Engineer: What surface does this nanobody cover, and what are the starting sequences?

Analyst: It covers strands and loops of an ASCH domain-containing protein from Eubacteriales, where aromatic side chains lie near acidic ones. Every structure and binding effect here is computed, not measured.

Engineer: The target is: MKEGYKLEDTIILNGKVGWVNTGDDADSIIGIQNIQKVKRFSGEEIVVSNDGFAFSKEMESRCGWLDRYASIQMLTGDTPIDMDHIDETKIVSMEGITESEYYHRYSDYTGYLWTEEEFKCGGHDLLKILEGNMGKYIHIEIELYSRC

The starting nanobody is: QVQLQESGGGLVAAGGSLRLSCAASGNLLVFRILGWYRQAPGKERELVASIKVNGKTKYADSVKGRFTISRDNAKNTVYLAMASLKPEDTAVYYCAASRGRAYYPGPDPLELYEYWGQGTQVTVSS

Here is the predicted structure of the unmutated complex.
């Protein structure tokens, strides 16, 4: 429990790190594939697209990512993660204030739009961490807190 | 750091076929866009073909119907199958990769691509 904070939500994701198609021609976002459900604190399930959980999009639009304190635990592997037999010594943990930035670069000459995202918890960029685990299986548990 | 290495170039008679391969030292799955570019002596580097993570492809008008880009994620390799080769296809062919997102249907700007191979020569004789 974090002193001075109220737990607002817990999000549990279990699946495979990969590109999630969001319907736009150029709009594949890194996320968790082979996941049909997102388990939340309330016990409510969110049905995401058949392609999976587009991490930054879903966390911002459905989970209330901004202006929180987050506690994150994650485990990766080359085979599916058995949630009933997690090796706690291999869990990577991080916590801190949640931040996101969304950068657009546009060339007036060519008309191209480049998009860069930052998606941070306590200074750690989660999108870069996911990129480093592309194609691996992941179990990630995210607790989101707000100040009392 | 990802390194890209092309192979499969060489000398081929007009009307012939070649398949170029591009092997990566790192995980190709991290790239949203993979592409083949070519440069003939005295000319600017130009798009030949590109493929996105969603499977969509682009081709230069000059190669449509003759060239096919594909990827094999298990082998960490991208391919360019070239058929009905013409002397005008003579060039150094470069493999390129990008993590960036591109929304425009025209040729991708060269600055979009973060990684480039050393190139492989394709020479098509009359």
């Amino acid at each position: 429990m974090k002193e001075g904070y109220k737990l607002e939500d817990t999000i549990i994701l279990n699946g495979k790190v990969g590109w999630v198609n969001t319907g736009d021609d150029a709009d594949s976002i890194i996320g968790i594939q082979n996941i049909q459900k997102v388990k939340r604190f309330s016990g409510e399930e969110i049905v995401v697209s058949n392609d999976g959980f587009a991490f930054s999009k879903e966390m911002e639009s459905r989970c209330g990512w901004l202006d929180r304190y987050a506690s994150i635990q994650m485990l990766t592997g080359d085979t599916p993660i058995d949630m009933d037999h997690i090796d706690e010594t291999k869990i990577v943990s991080m916590e801190g204030i949640t931040e996101s930035e969304y950068y657009h670069r546009y060339s007036d000459y060519t008309g191209y739009l480049w998009t860069e995202e930052e998606f941070k918890c306590g200074g750690h960029d989660l999108l870069k961490i996911l990129e480093g685990n592309m194609g691996k299986y992941i179990h990630i548990e995210i607790e989101l807190y707000s100040r009392c | 750091q990802v390194q890209l290495q092309e192979s499969g170039g060489g000398l081929v008679a007009a009307g012939g076929s070649l398949r170029l391969s591009c092997a990566a030292s790192g995980n190709l799955l991290v790239f949203r866009i993979l592409g083949w570019y070519r440069q003939a002596p005295g000319k600017e580097r130009e798009l030949v073909a590109s493929i996105k993570v969603n499977g969509k492809t682009k081709y230069a008008d000059s190669v449509k119907g003759r060239f096919t880009i594909s990827r094999d994620n298990a082998k960490n390799t991208v391919y360019l199958a070239m058929a009905s080769l013409k002397p005008e296809d003579t060039a150094v062919y470069y493999c390129a990769a990008s993590r960036g997102r591109a929304y425009y249907p025209g040729p991708d700007p060269l600055e979009l691509y973060e990684y480039w191979g050393q190139g492989t020569q394709v020479t098509v004789s009359s």

Numbering is sequential along each chain, with no antibody scheme. Mutations are always in the binder and are made on the reference, the best design so far.

The first round combines R32K, V53Q and P107I. Arg32 and Val53 lie against the target's Trp19, Arg32 hydrogen-bonds to its Ser28 backbone, and Pro107's backbone bonds to its Tyr112. What happens?

Analyst: The design ranks worse. No reliable pose emerges, so the cause is unclear, and the start remains the reference.

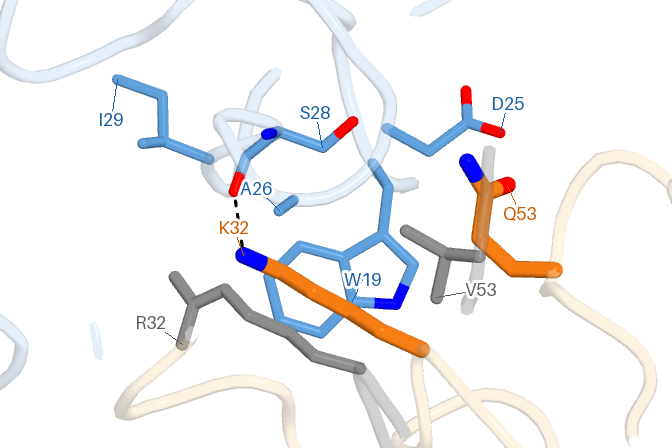
R32K and V53Q near the target's Trp19 and Ser28, with old side chains gray, new ones orange and target residues blue. Throughout, dashed lines are the polar contacts of just the one model drawn; the discussion ignores those that don't recur across predictions.

Engineer: And K56T with R99E? Lys56 forms a salt bridge with the target's Asp25, while Arg99 grazes its Glu131.

Analyst: They come out behind in the prediction, again without a dependable pose. Removing positive charge and adding negative charge near acidic residues may be responsible.

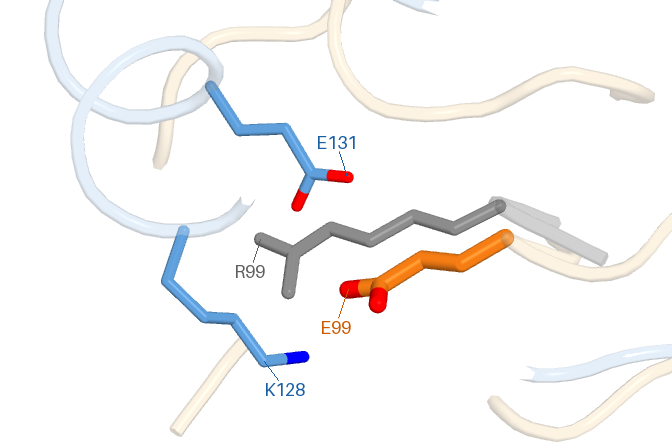
R99E near the target's Lys128 and Glu131.

Engineer: What about G100R and Y103V in CDR3? Gly100 has no lasting contact, and Tyr103 rests on the target's Ala26.

Analyst: The modelled interaction gets stronger, making this the reference. Arg100 lies on the target's Trp114 and pairs with its Glu116. Val103 packs along target residues Leu113 to Thr115 and bonds to Leu113, backbone to backbone. The binder's Arg101 gains a similar bond with Thr115, and its Arg99 a salt bridge with Glu131. CDR3 seems to settle along the target strand, though neither mutation can be credited alone.

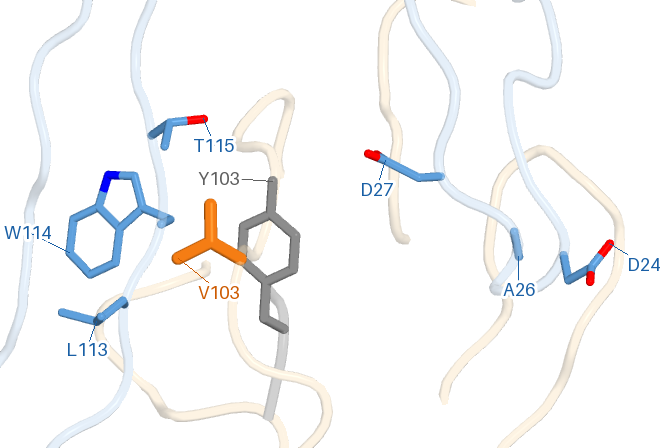
Y103V near the target's Ala26, Leu113, Trp114 and Thr115.

Engineer: Next come K52F, V53P and A102P. On the target, Lys52 brushes Asp25 and Ala26, Val53 contacts Trp19, and Ala102 skims Leu113 and Trp114.

Analyst: This ranks better and becomes the reference. Phe52 covers Asp25 and Ala26, Pro53 meets Trp19 and Ser28, and Pro102 reaches Ala26. Added packing and stiffer loops may outweigh losing the salt bridge from the binder's Arg100.

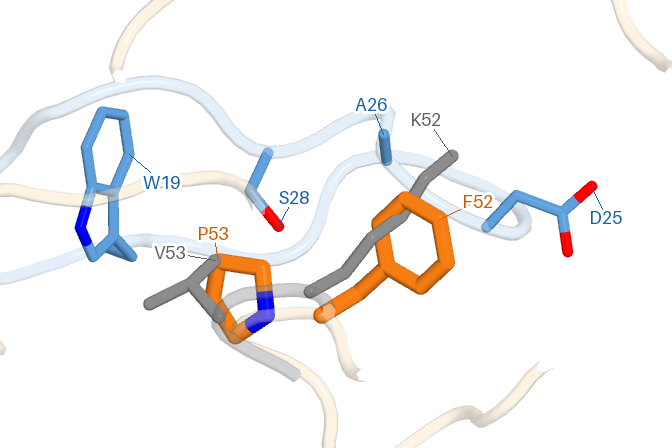
V53P and K52F near the target's Trp19, Asp25, Ala26 and Ser28.

Engineer: How do N27S and R101K fare? Asn27 bonds to the target's Met134 backbone. Arg101 pairs with its Asp27, touches Ile29 and holds the Thr115 backbone.

Analyst: They are computed to be unfavorable. Ser27 makes no steady contact, and Lys101 keeps the salt bridge and backbone bond but loses Ile29. Both replacements may lack the reach.

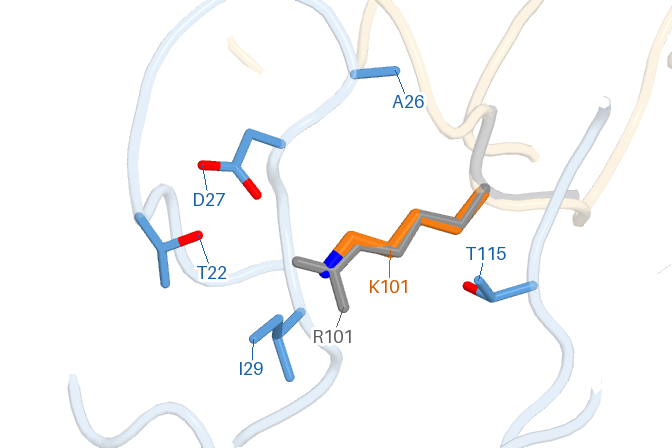
R101K near the target's Asp27, Ile29 and Thr115.

Engineer: Then V30G and F52M, where Val30 touches the target's Met134 and Phe52 covers its Asp25 and Ala26?

Analyst: The design ranks far worse. Gly30 hardly reaches the target, Met52 finds no stable partner, and the binder's Val103 loses its backbone bond. Lost packing in CDR1 and CDR2 plausibly loosens the whole fit.

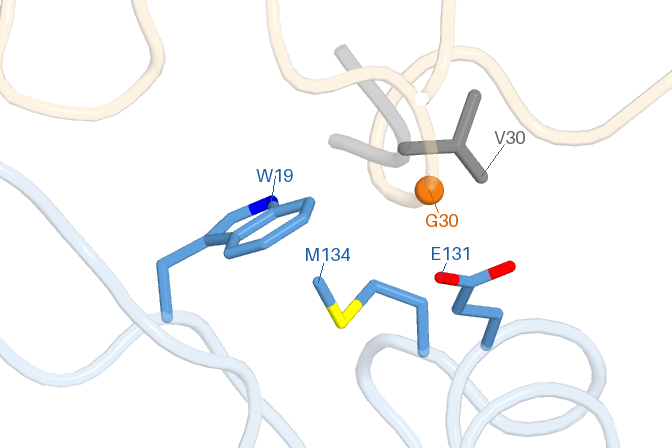
V30G near the target's Trp19, Glu131 and Met134.

Engineer: What of F31Y and R100S? Phe31 only grazes the target's Trp19, and Arg100 lies on its Trp114.

Analyst: The modelled interaction gets much weaker. Tyr31 remains marginal, Ser100 scarcely meets Trp114, and the binder's Arg101 and Val103 lose their backbone bonds. Arginine's long side chain may brace that pairing, although Tyr31 could also contribute.

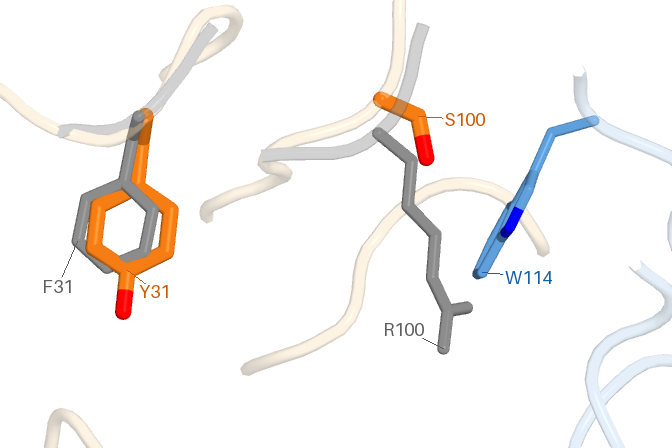
R100S and F31Y, with the target's Trp114.

Engineer: Now F52M, R101A and L112P. On the target, Phe52 contacts Asp25 and Ala26, Arg101 holds Asp27, Ile29 and Thr115, and the binder's Leu112 touches Trp114.

Analyst: These come out far behind in the prediction. Met52 keeps only Ala26, Pro112 meets the target's Tyr112, and Ala101 makes neither the salt bridge nor the backbone bond. That loss is a likely cause, but Met52 also appears in an earlier large drop.

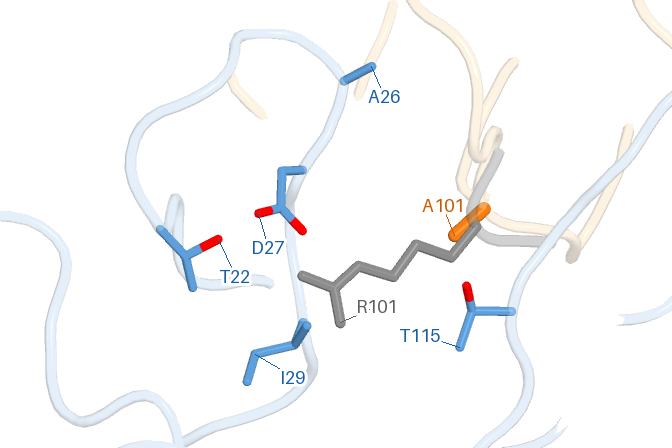
R101A near the target's Asp27, Ile29 and Thr115.

Engineer: And R32T, R100L and V103L? Arg32 engages the target's Trp19 and Ser28, Arg100 its Trp114, and Val103 its strand from Tyr112 to Trp114.

Analyst: Together they rank far worse. Several contact points change at once, and without a trustworthy pose their effects cannot be separated.

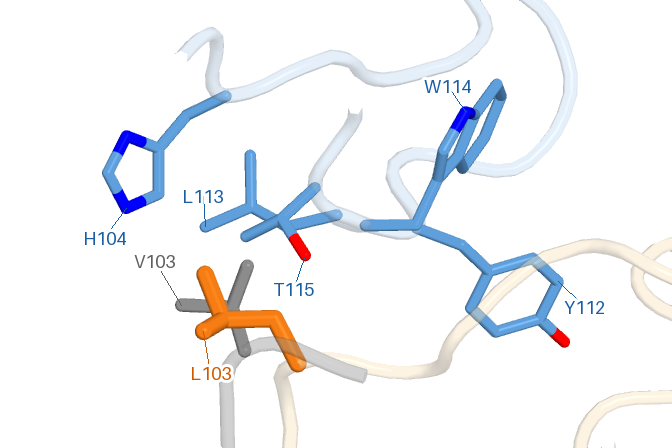
V103L near the target's Tyr112, Leu113 and Trp114.

Engineer: What do V30I and K56N do? Val30 sits against the target's Met134, and Lys56 packs and pairs with its Asp25.

Analyst: They are computed to be favorable and carry forward as the reference. Ile30 leans on the target's Glu131, and Asn56 hydrogen-bonds to Asp25, so a positive charge at 56 appears dispensable. The binder's Ile33 also gains Ala26, and its Arg101 bonds to Thr22, suggesting a snugger fit on that loop.

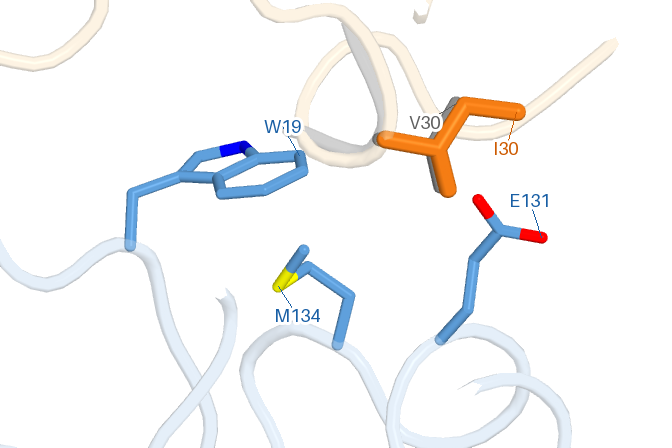
V30I near the target's Trp19, Glu131 and Met134.

Engineer: Consider P105S, G106I and P109F. Pro105 and Gly106 have no steady partners, while Pro109 touches the target's Tyr112.

Analyst: The ranking is about level, so the reference stays. Ser105 bonds to the target's Ala26 backbone, Ile106 meets Tyr112, and Phe109 spreads over Ser107, Thr110, Tyr112 and Trp114. Other CDR3 contacts disappear, perhaps cancelling the gains.

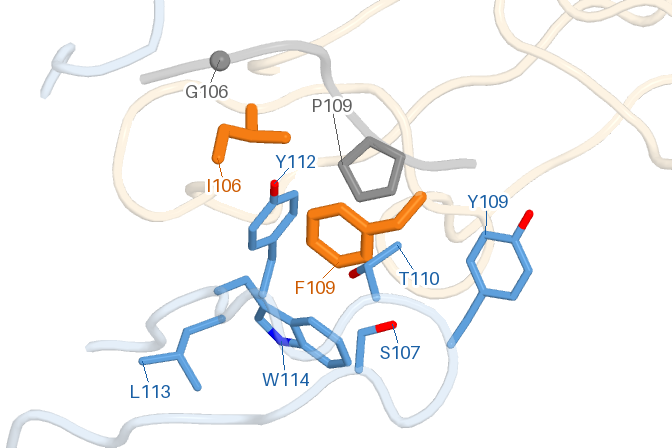
P109F and G106I near the target's Ser107, Thr110, Tyr112 and Trp114.

Engineer: How about L29N, P53T and R100L? Leu29 touches the target's Met134 and bonds through its backbone to Trp19. Pro53 rests on Trp19, and Arg100 on Trp114.

Analyst: The design falls far behind in the prediction and has no reliable pose. Polar replacements may suit those nonpolar contacts poorly, but Leu100, shared with another large drop, is also suspect.

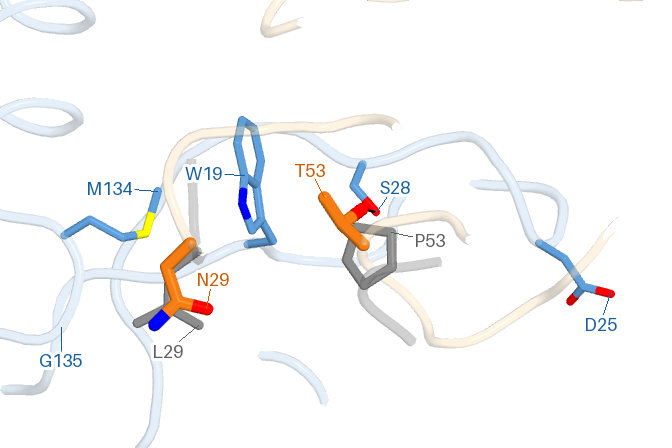
L29N and P53T near the target's Trp19, Ser28 and Met134.

Engineer: Next is R32N with G106I. Arg32 contacts the target's Trp19, Ala26 and Ser28 backbone, whereas Gly106 has no steady contact.

Analyst: The modelled interaction gets weaker. Ile106 reaches the target's Tyr112, but Asn32 retains only Trp19. The binder's Ile33 loses Ala26, and its Lys58 loses a salt bridge with Asp25. Asparagine is probably too short to span this site.

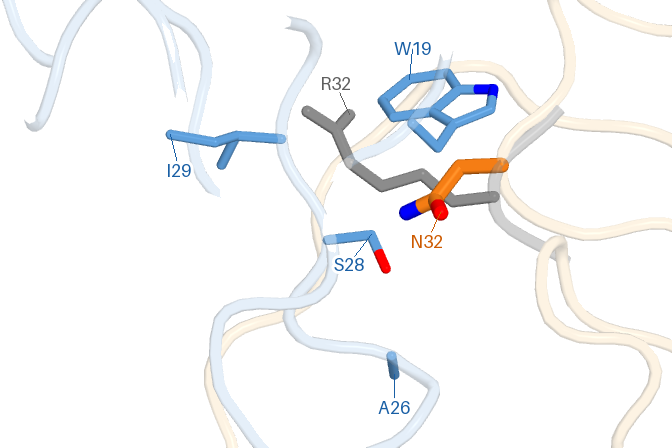
R32N near the target's Trp19, Ala26 and Ser28.

Engineer: And R32N with P109F and L110P? Arg32 has those same partners, Pro109 touches the target's Tyr112, and Leu110 has no lasting contact.

Analyst: This ranks worse. Phe109 meets the target's Thr110, Pro110 stays uninvolved, and Asn32 again keeps only Trp19. The binder's Ile33 and Lys58 lose the same contacts, which points toward position 32.

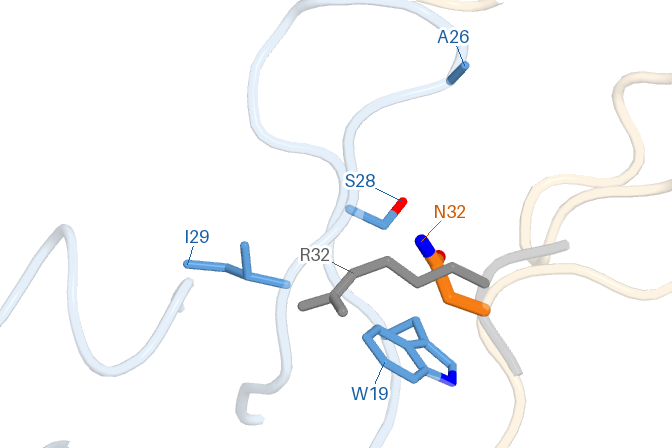
R32N with the target's Trp19, Ala26, Ser28 and Ile29.

Engineer: What about just G106I and P109F, replacing the unengaged glycine and the proline on the target's Tyr112?

Analyst: The prediction is essentially unchanged, and the reference stands. Ile106 now touches the target's Ala26, and Phe109 its Thr110 and Tyr112. Their partners vary between rounds, suggesting no well-defined pocket for either.

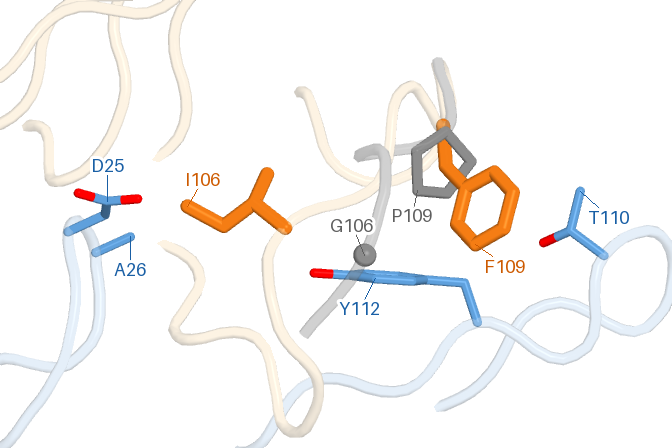
P109F and G106I near the target's Ala26, Thr110 and Tyr112.

Engineer: And P107V with P109F? Pro107 skims the target's Tyr112, and Pro109 rests against it.

Analyst: They are computed to be roughly neutral and are not kept. Both new side chains contact Tyr112 while the binder's Pro102 and Leu112 let go of it, apparently an even trade.

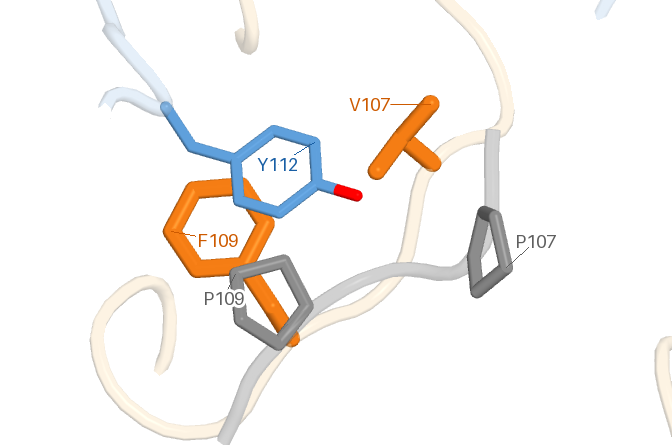
P109F and P107V beside the target's Tyr112.

Engineer: Then R32N and P105S? Arg32 spans the target's Trp19, Ala26 and Ser28, and Pro105 has no steady partner.

Analyst: The pair comes out behind in the prediction. Ser105 finds no partner, Asn32 keeps only Trp19, and the binder's Ile33, Phe52 and Lys58 lose contacts. That R32N fares worse in varied company implicates the lost arginine.

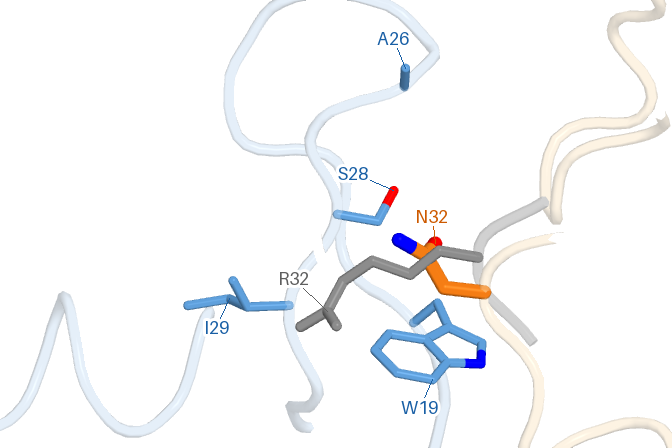
R32N beside the target's Trp19, Ala26 and Ser28.

Engineer: Which design is best overall?

Analyst: The one carrying V30I, K52F, V53P, K56N, G100R, A102P and Y103V. It ranks far better than the start, with moderate confidence in its predicted interface.

Its sequence is: QVQLQESGGGLVAAGGSLRLSCAASGNLLIFRILGWYRQAPGKERELVASIFPNGNTKYADSVKGRFTISRDNAKNTVYLAMASLKPEDTAVYYCAASRRRPVYPGPDPLELYEYWGQGTQVTVSS

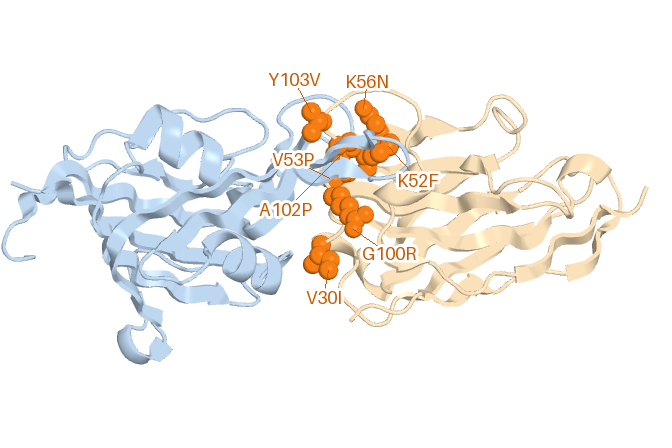
The whole final complex, with the target pale blue, the binder pale orange and side chains that differ from the start as orange spheres.

Engineer: So what does this target want from a binder?

Analyst: With mutations made in groups, individual roles remain inferences. The predictions favor long arginines on the binder: at 32 across the target's Trp19 and Ser28, at 100 on Trp114, and at 101 against Asp27. They favor valine at 103, with CDR3 bonded along the target's Leu113 to Thr115 backbone.

They also favor branched nonpolar side chains at binder positions 29 and 30, phenylalanine at 52, and prolines at 53 and 102. The target's Asp25 accepts hydrogen bonding from Asn56, and its Glu131 pairs with Arg99. The modelled trends argue against shortening the arginines, reversing the charge at 99, or placing glycine at 30 or methionine at 52. Extra bulk at 106 and 109 brings no clear predicted gain.